# Nanobody recognition of a phage tail protein

The target is a phage tail protein from Lachnoanaerobaculum, possibly a single domain of it.

Target sequence: MRDRIYIAELGDTWDSISFKIYEDEFRIELLMNANKDLMHIFVFGGGERVKIPELHEDVSSSLPDWRK

Starting nanobody: QVQLVESGGGLVQPGGRLRLSCAASGFETGILMMQWYRQSPGTERELVAAILMMSGATDYGDSVKGRFTISRDNAKTTVYLEMNSLKPEDTATYYCSALTPAGRYWGRGTQVTVSS

Folding the sequences together gives this model.
């Protein structure tokens, strides 16, 4: 499947978008890393185009966000 | 001068309990998520628990679910890991981590040893 774009709603946060898209509010680092130009945002104003990376590497819902 | 300082580690017998703390200071932006990781020699670092700082939602690794509880103070500057029913397999260095708009930060770690 191709990359998706989510249009942010007024009052969205990284975790609310994560929940809407992945049904898992803990994928915020994945989203932020795909949208470096939006990383400064704490609460979205609405209309921002958020790239939605594919979630495909892990059968575990708690995939570590860390690097070695 | 961003800083994450873990405390509360130590030596405890199987079945015992410990409470870890992670004090965050110097962050210019808010913290989006705090996490506890652990690592034993010869293994990869393992996510133990996470808390979203805005909503208070929590999640846990399967091996600790039901025994460990992550929480935060009302000021959102300190997170805790309450560890109950400790097993030898929980022996590890426990690391606090903070995810912010500026990136991810790590503490130095605190040692937890579960042994008779």
């Amino acid at each position: 499947m191709r990359d998706r774009i989510y249009i942010a709603e007024l009052g969205d946060t990284w975790d609310s978008i994560s929940f809407k898209i992945y049904e898992d509010e803990f994928r915020i680092e994945l989203l932020m890393n795909a949208n470096k130009d939006l990383m400064h945002i704490f609460v979205f104003g609405g209309g921002e185009r958020v790239k939605i990376p594919e979630l495909h590497e892990d059968v575990s819902s708690s995939l570590p966000d860390w690097r070695k | 001068q961003v800083q994450l300082v873990e405390s509360g580690g130590g030596l405890v017998q199987p079945g015992g309990r410990l409470r870890l703390s992670c004090a965050a200071s110097g962050f210019e932006t808010g913290i989006l998520m705090m996490q506890w990781y652990r690592q034993s020699p010869g293994t990869e670092r393992e996510l133990v628990a996470a808390i979203l700082m805005m909503s208070g939602a929590t999640d846990y690794g399967d091996s600790v679910k039901g025994r460990f509880t992550i929480s935060r103070d009302n000021a959102k500057t300190t997170v805790y890991l309450e560890m109950n029913s400790l097993k030898p397999e929980d022996t590890a260095t426990y690391y606090c981590s903070a995810l912010t708009p500026a990136g991810r930060y790590w503490g130095r770690g605190t040692q937890v040893t579960v042994s008779s």

The site spans helices and loops, mixing the target's hydrophobic F26, I28, M32 and F42 with its acidic D15, E25 and E29. Numbering runs sequentially along each chain, not by an antibody scheme. All structures and binding outcomes here are computed, not measured. Each variant edits the nanobody and is compared with its parent, the best design so far.

## G30->R and R104->N

G30 in CDR1 grazes target F42, while R104 in CDR3 forms a salt bridge with target E29. The pair gives a worse predicted binder, with no reliable pose. Asparagine cannot supply the bridge's positive charge, a plausible cause, though R30 may contribute.

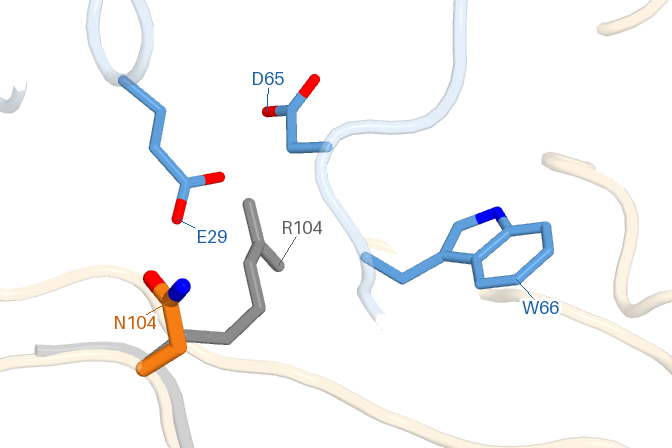
R104->N on the parent's pose near target E29, with the old side chain gray, the new one orange and target residues blue. In every panel, a dashed line is a polar contact in that particular model; the text counts only contacts that most of the models share.

## I51->R, L99->M and R104->E

I51 in CDR2 brushes target F26, L99 in CDR3 rests on target I28 and E29, and R104 pairs with E29. This variant is predicted to stick less well than the parent. Its placement is uncertain, but glutamate at 104 would face another acid, making repulsion a likely factor.

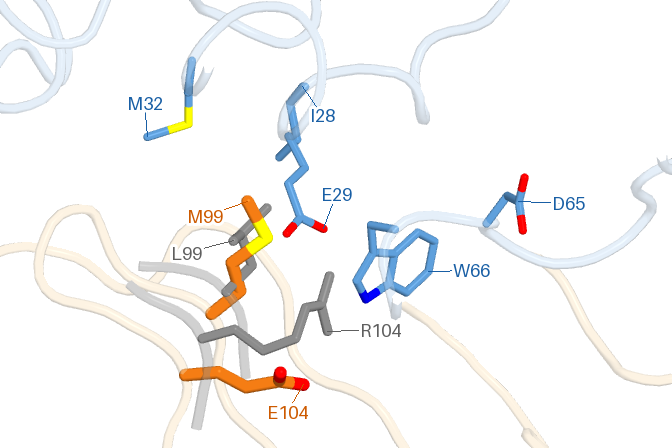
L99->M and R104->E with target I28, E29 and M32.

## G30->K, M33->L and M54->K

G30 and CDR2's M54 lie by target F42, and CDR1's M33 covers target F26 and I28. With these edits, predicted binding falls and no convincing pose emerges. Leucine preserves hydrophobic character, so the lysines beside an aromatic ring are the likelier culprits.

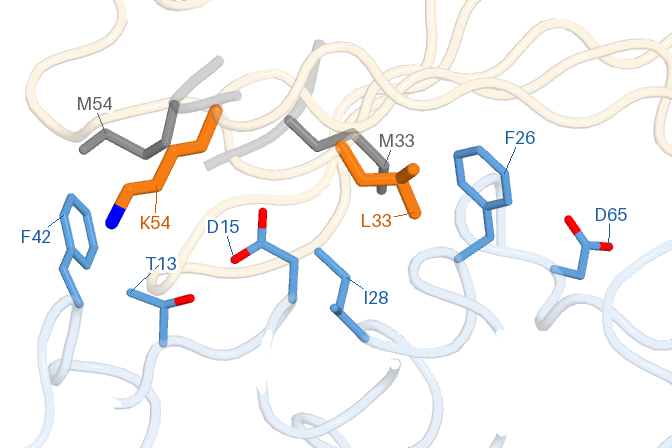
M33->L and M54->K with target F26, I28 and F42.

## M54->I, D59->I and R104->K

M54 contacts target F42, D59 in CDR2 contacts target F26, and R104 bridges to target E29. At first look, the edits seem neutral for predicted binding. Each replacement keeps its partner, and L99 gains target M32. Lysine preserves the salt bridge, suggesting that charge matters more than arginine's shape.

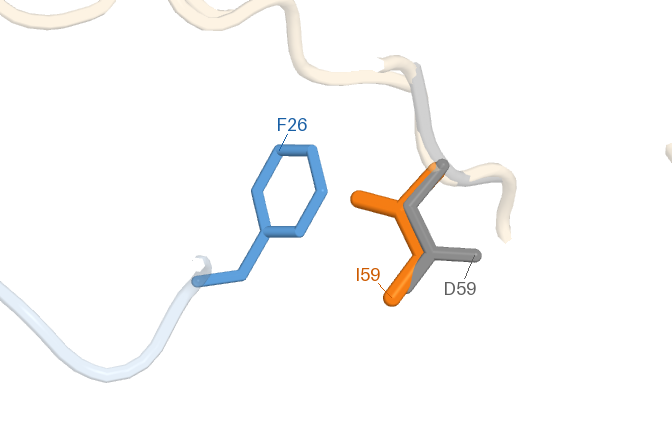
D59->I beside target F26, with the parent laid onto the new pose.

## M33->V, T58->I and P101->W

M33 sits on target F26 and I28, T58 in CDR2 skims F26, and P101 in CDR3 meets target F42. According to the prediction, these edits make the nanobody worse at holding the target. Without a dependable pose the cause is unclear: valine may be too short, or tryptophan too bulky.

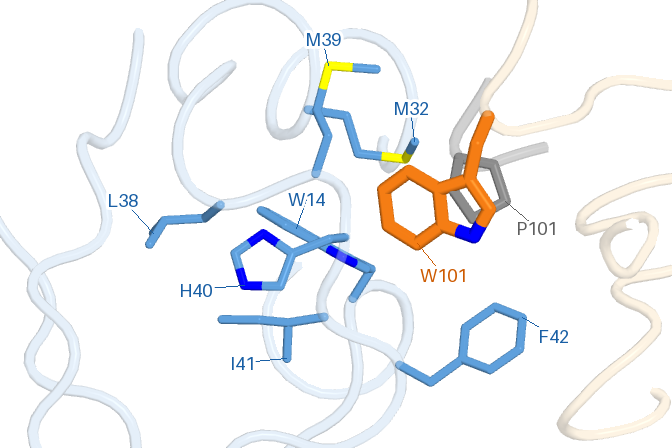
P101->W near target M39, H40 and F42.

## L32->Y, Q35->L and L52->I

L32 in CDR1 touches target M32 and F42, Q35 has no steady partner, and L52 in CDR2 spans target D15, E25 and F26. The variant is expected to bind about as tightly as the parent.

Y32 adds target W14 and hydrogen bonds to the backbone of target M39 and I41, while L99 gains target M32. However, I52 loses E25 and M54 leaves target F42, so gains and losses may cancel.

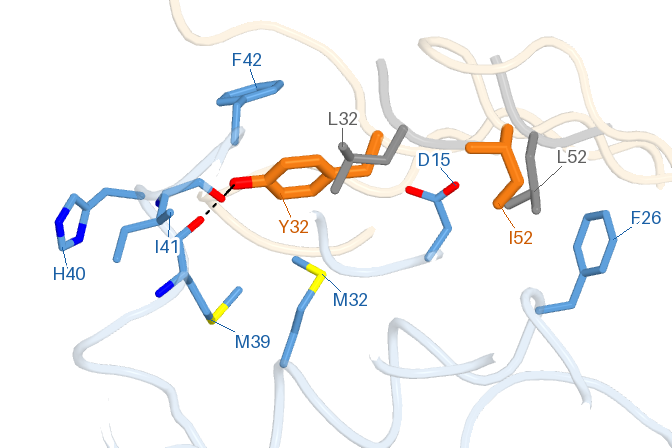
L32->Y and L52->I with target D15, F26, M39 and I41.

## L99->K and P101->W

L99 lies against target I28 and E29, and P101 against target F42. The result is a poorer predicted binder that finds no clear pose. Lysine might complement E29 but offers I28 a less hydrophobic partner, and tryptophan again may crowd the loop.

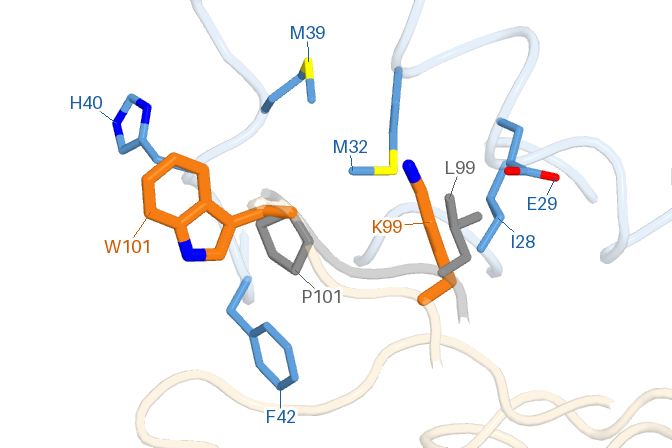
P101->W and L99->K with target I28, E29 and F42.

## I51->T, L52->G and D59->E

All three CDR2 residues meet target F26, I51 only faintly, and L52 also reaches target D15 and E25. This variant sticks less well than the parent in the model, and its pose is unresolved. Glycine removes the whole side chain at 52, probably the costliest change.

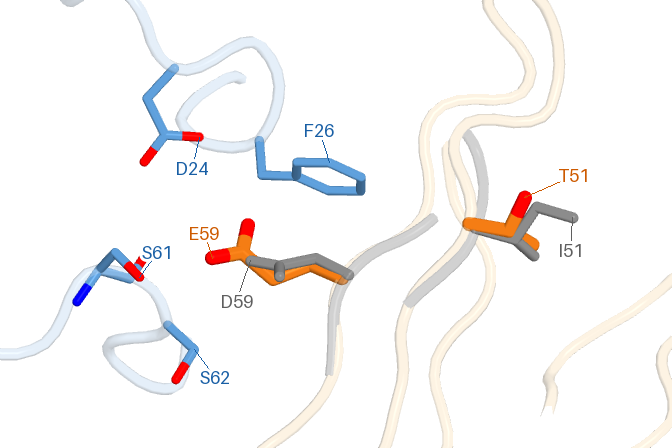
D59->E and I51->T on the parent's pose near target F26.

## M33->L, M54->L and R104->K

M33 covers target F26 and I28, M54 meets target F42, and R104 pairs with target E29. With these edits in place, predicted binding rises, and the variant becomes the parent.

The old contacts persist, L54 adds target T13, and L99 reaches target M32. Leucine is less flexible than methionine and may fill the same space at a lower entropic cost, although no edit can be credited alone.

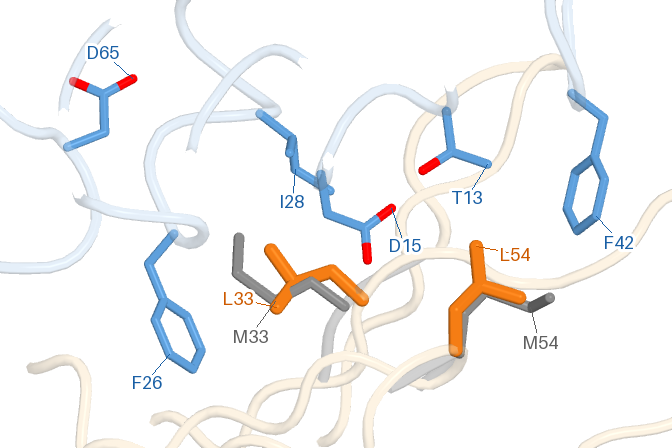
M33->L and M54->L with target T13, F26, I28 and F42.

## G30->L, L32->Y and L33->F

In CDR1, G30 grazes target F42, L32 contacts target M32 and F42, and L33 contacts target F26 and I28. The combination seems to hurt predicted binding severely, leaving no credible pose. Y32 is tolerated in an earlier variant, so F33, or enlarging several neighbors together, may overfill the interface.

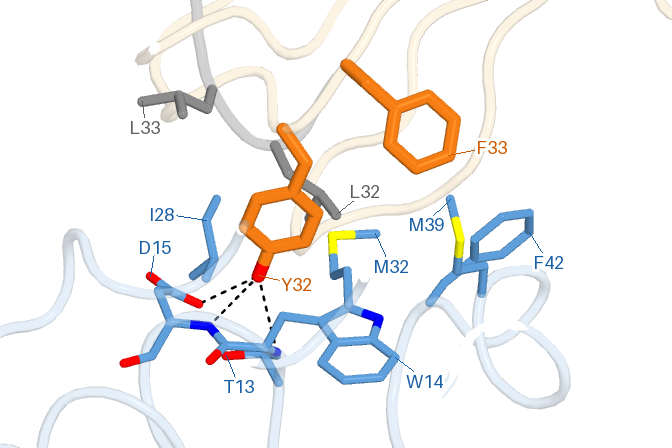
L32->Y and L33->F with target I28, M32 and F42.

## G30->Y, T100->S and P101->L

G30 skims target F42, T100 in CDR3 brushes target M32 and M39, and P101 rests on target H40 and F42. The prediction makes this nanobody far worse at holding the target. No trustworthy pose results, so contacts cannot explain the loss or assign it to one edit.

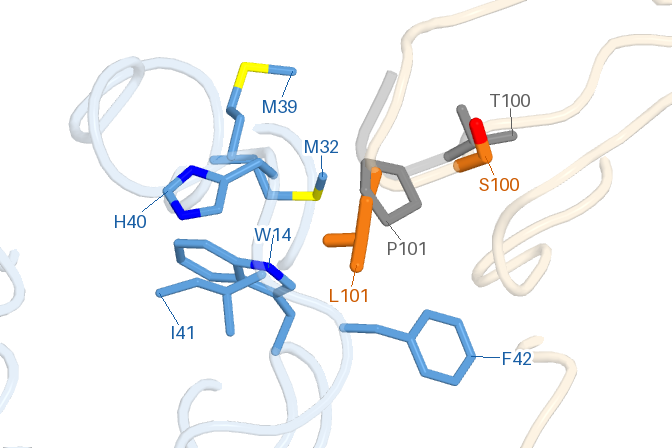
P101->L and T100->S on the parent's pose near target M39, H40 and F42.

## G30->A, S55->A and L99->F

G30 and CDR2's S55 lightly touch target F42 and D15, respectively, and L99 contacts target I28, E29 and M32. With these edits, the nanobody is expected to bind less tightly.

F99 keeps those partners, but the pose shifts: L54 loses target T13 and F42, and P101 loses target H40. The larger ring may push the nanobody out of register.

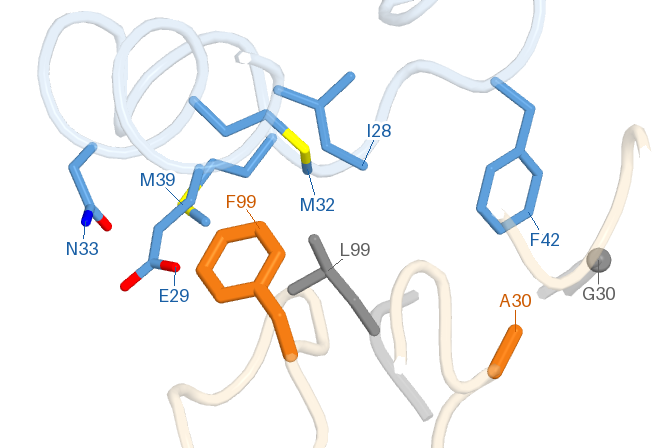
L99->F and G30->A with target I28, E29, M32 and F42.

## T100->S and A102->S

T100 only brushes target M32 and M39, and nearby A102 has no steady partner. The pair yields a better predicted binder and is carried forward. Contacts are unchanged and do not explain the gain; small polar residues may simply suit this stretch of CDR3.

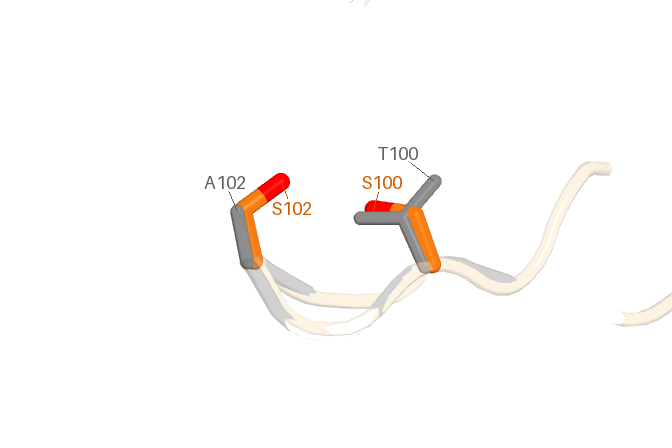
T100->S and A102->S, with no target residue close enough to draw.

## A57->K and P101->L

A57 in CDR2 contacts target F26, and P101 contacts target H40 and F42. This variant is predicted to stick about as well as the parent, which is retained.

K57 adds a salt bridge to target E25, and L101 trades H40 for target M39 and I41. L52 loses target D15, perhaps offsetting the gains.

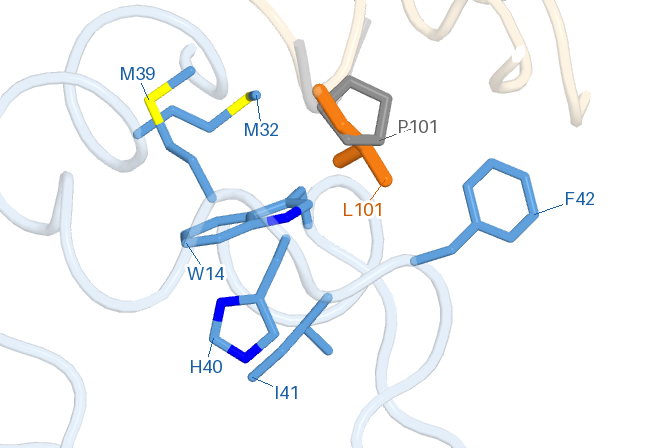
P101->L with target M39, H40, I41 and F42.

## L52->H, L54->I and S100->K

L52 spans target D15, E25 and F26, L54 meets target T13 and F42, and S100 skims target M32 and M39. With these edits, modelled binding falls steeply and the pose becomes uncertain. I54 is tolerated earlier, so suspicion rests on polar histidine against F26 or a long, charged lysine near the methionines.

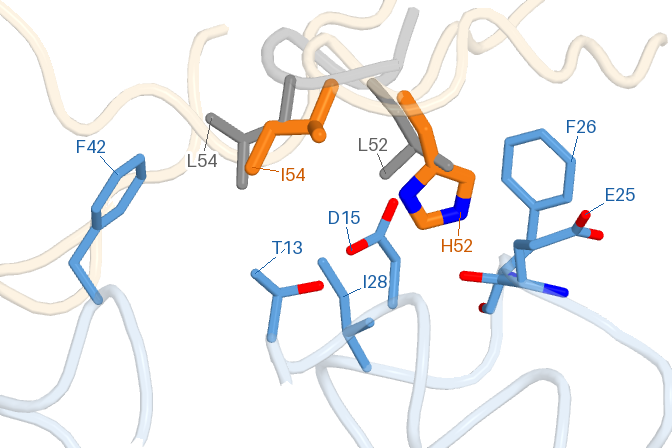
L52->H and L54->I with target D15, E25, F26 and F42.

## G30->Y, A57->K and P101->L

G30 grazes target F42, A57 contacts target F26, and P101 lies on target H40 and F42. The edits seem to help predicted binding, and the variant becomes the parent.

Y30 now packs against F42, K57 bridges to target E25, and L101 covers target H40, I41 and F42. The pose shifts, with L32 gaining target I28 and framework L47 losing target W66.

Because K57 and L101 together are neutral, Y30 makes the difference here, probably through aromatic packing. Context matters: Y30, S100 and L101 fare far worse in the earlier variant lacking K57 and S102.

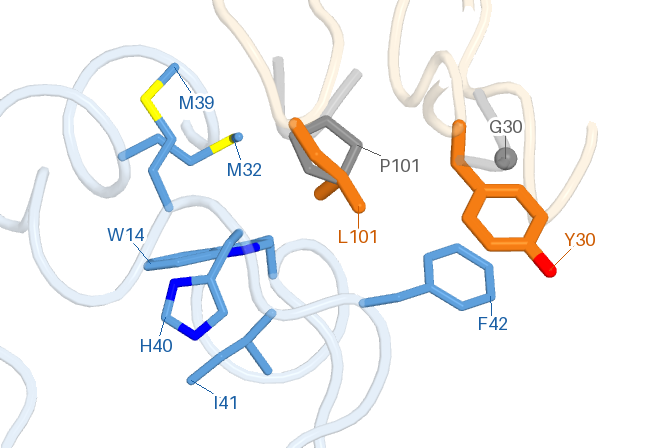
P101->L and G30->Y with target H40, I41 and F42.

## A50->W, D59->N and L101->I

A50 and D59 in CDR2 both contact target F26, and L101 covers target H40, I41 and F42. According to the prediction, the edits leave the nanobody far worse at holding the target, with no reliable pose. Tryptophan probably cannot fit where alanine meets F26, though the subtler edits may contribute.

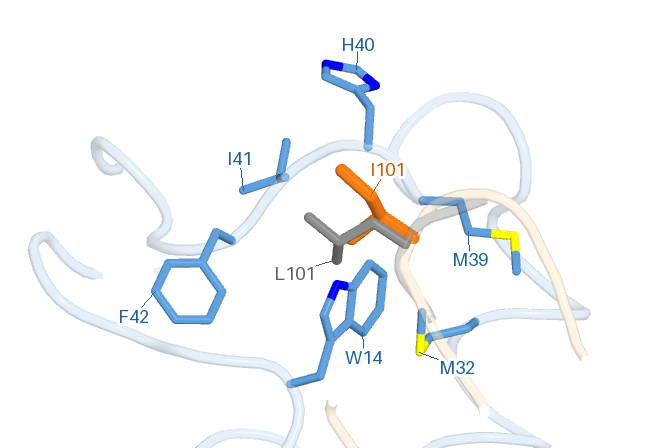
L101->I on the parent's pose near target H40, I41 and F42.

## What the target favors

The best design carries G30->Y, M33->L, M54->L, A57->K, T100->S, P101->L, A102->S and R104->K. It is predicted to bind far better than the starting nanobody, with a confidently modelled interface.

Final sequence: QVQLVESGGGLVQPGGRLRLSCAASGFETYILLMQWYRQSPGTERELVAAILMLSGKTDYGDSVKGRFTISRDNAKTTVYLEMNSLKPEDTATYYCSALSLSGKYWGRGTQVTVSS

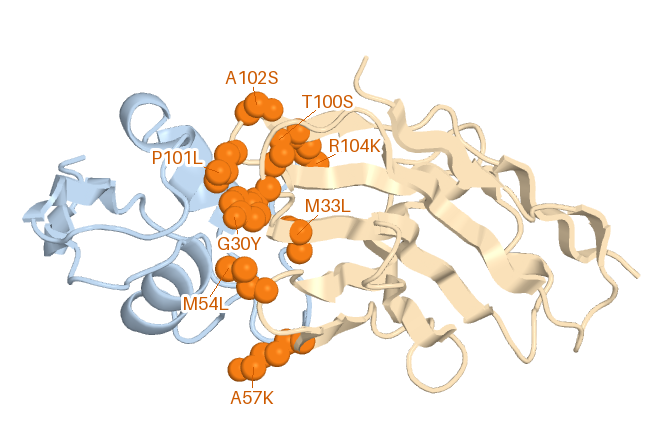
The final complex, with the target pale blue, the nanobody pale orange and side chains that differ from the start as orange spheres.

The predictions favor hydrophobic cover for two patches. Nanobody L33, A50, L52 and L99 cover the region around target F26 and I28, while Y30, L32, L54 and L101 surround target F42. Leucine serves widely, with a small residue at 50 and, in this background, an aromatic at 30.

They also favor positive charge at 104 facing target E29, accommodate K57 facing target E25, and prefer serines at 100 and 102 as a pair.

Changes to avoid, inferred from combined edits, include removing the charge at 104, stripping the side chain at 52, putting lysine at 30, 54, 99 or 100, and forcing large rings into 33, 50, 99 or 101.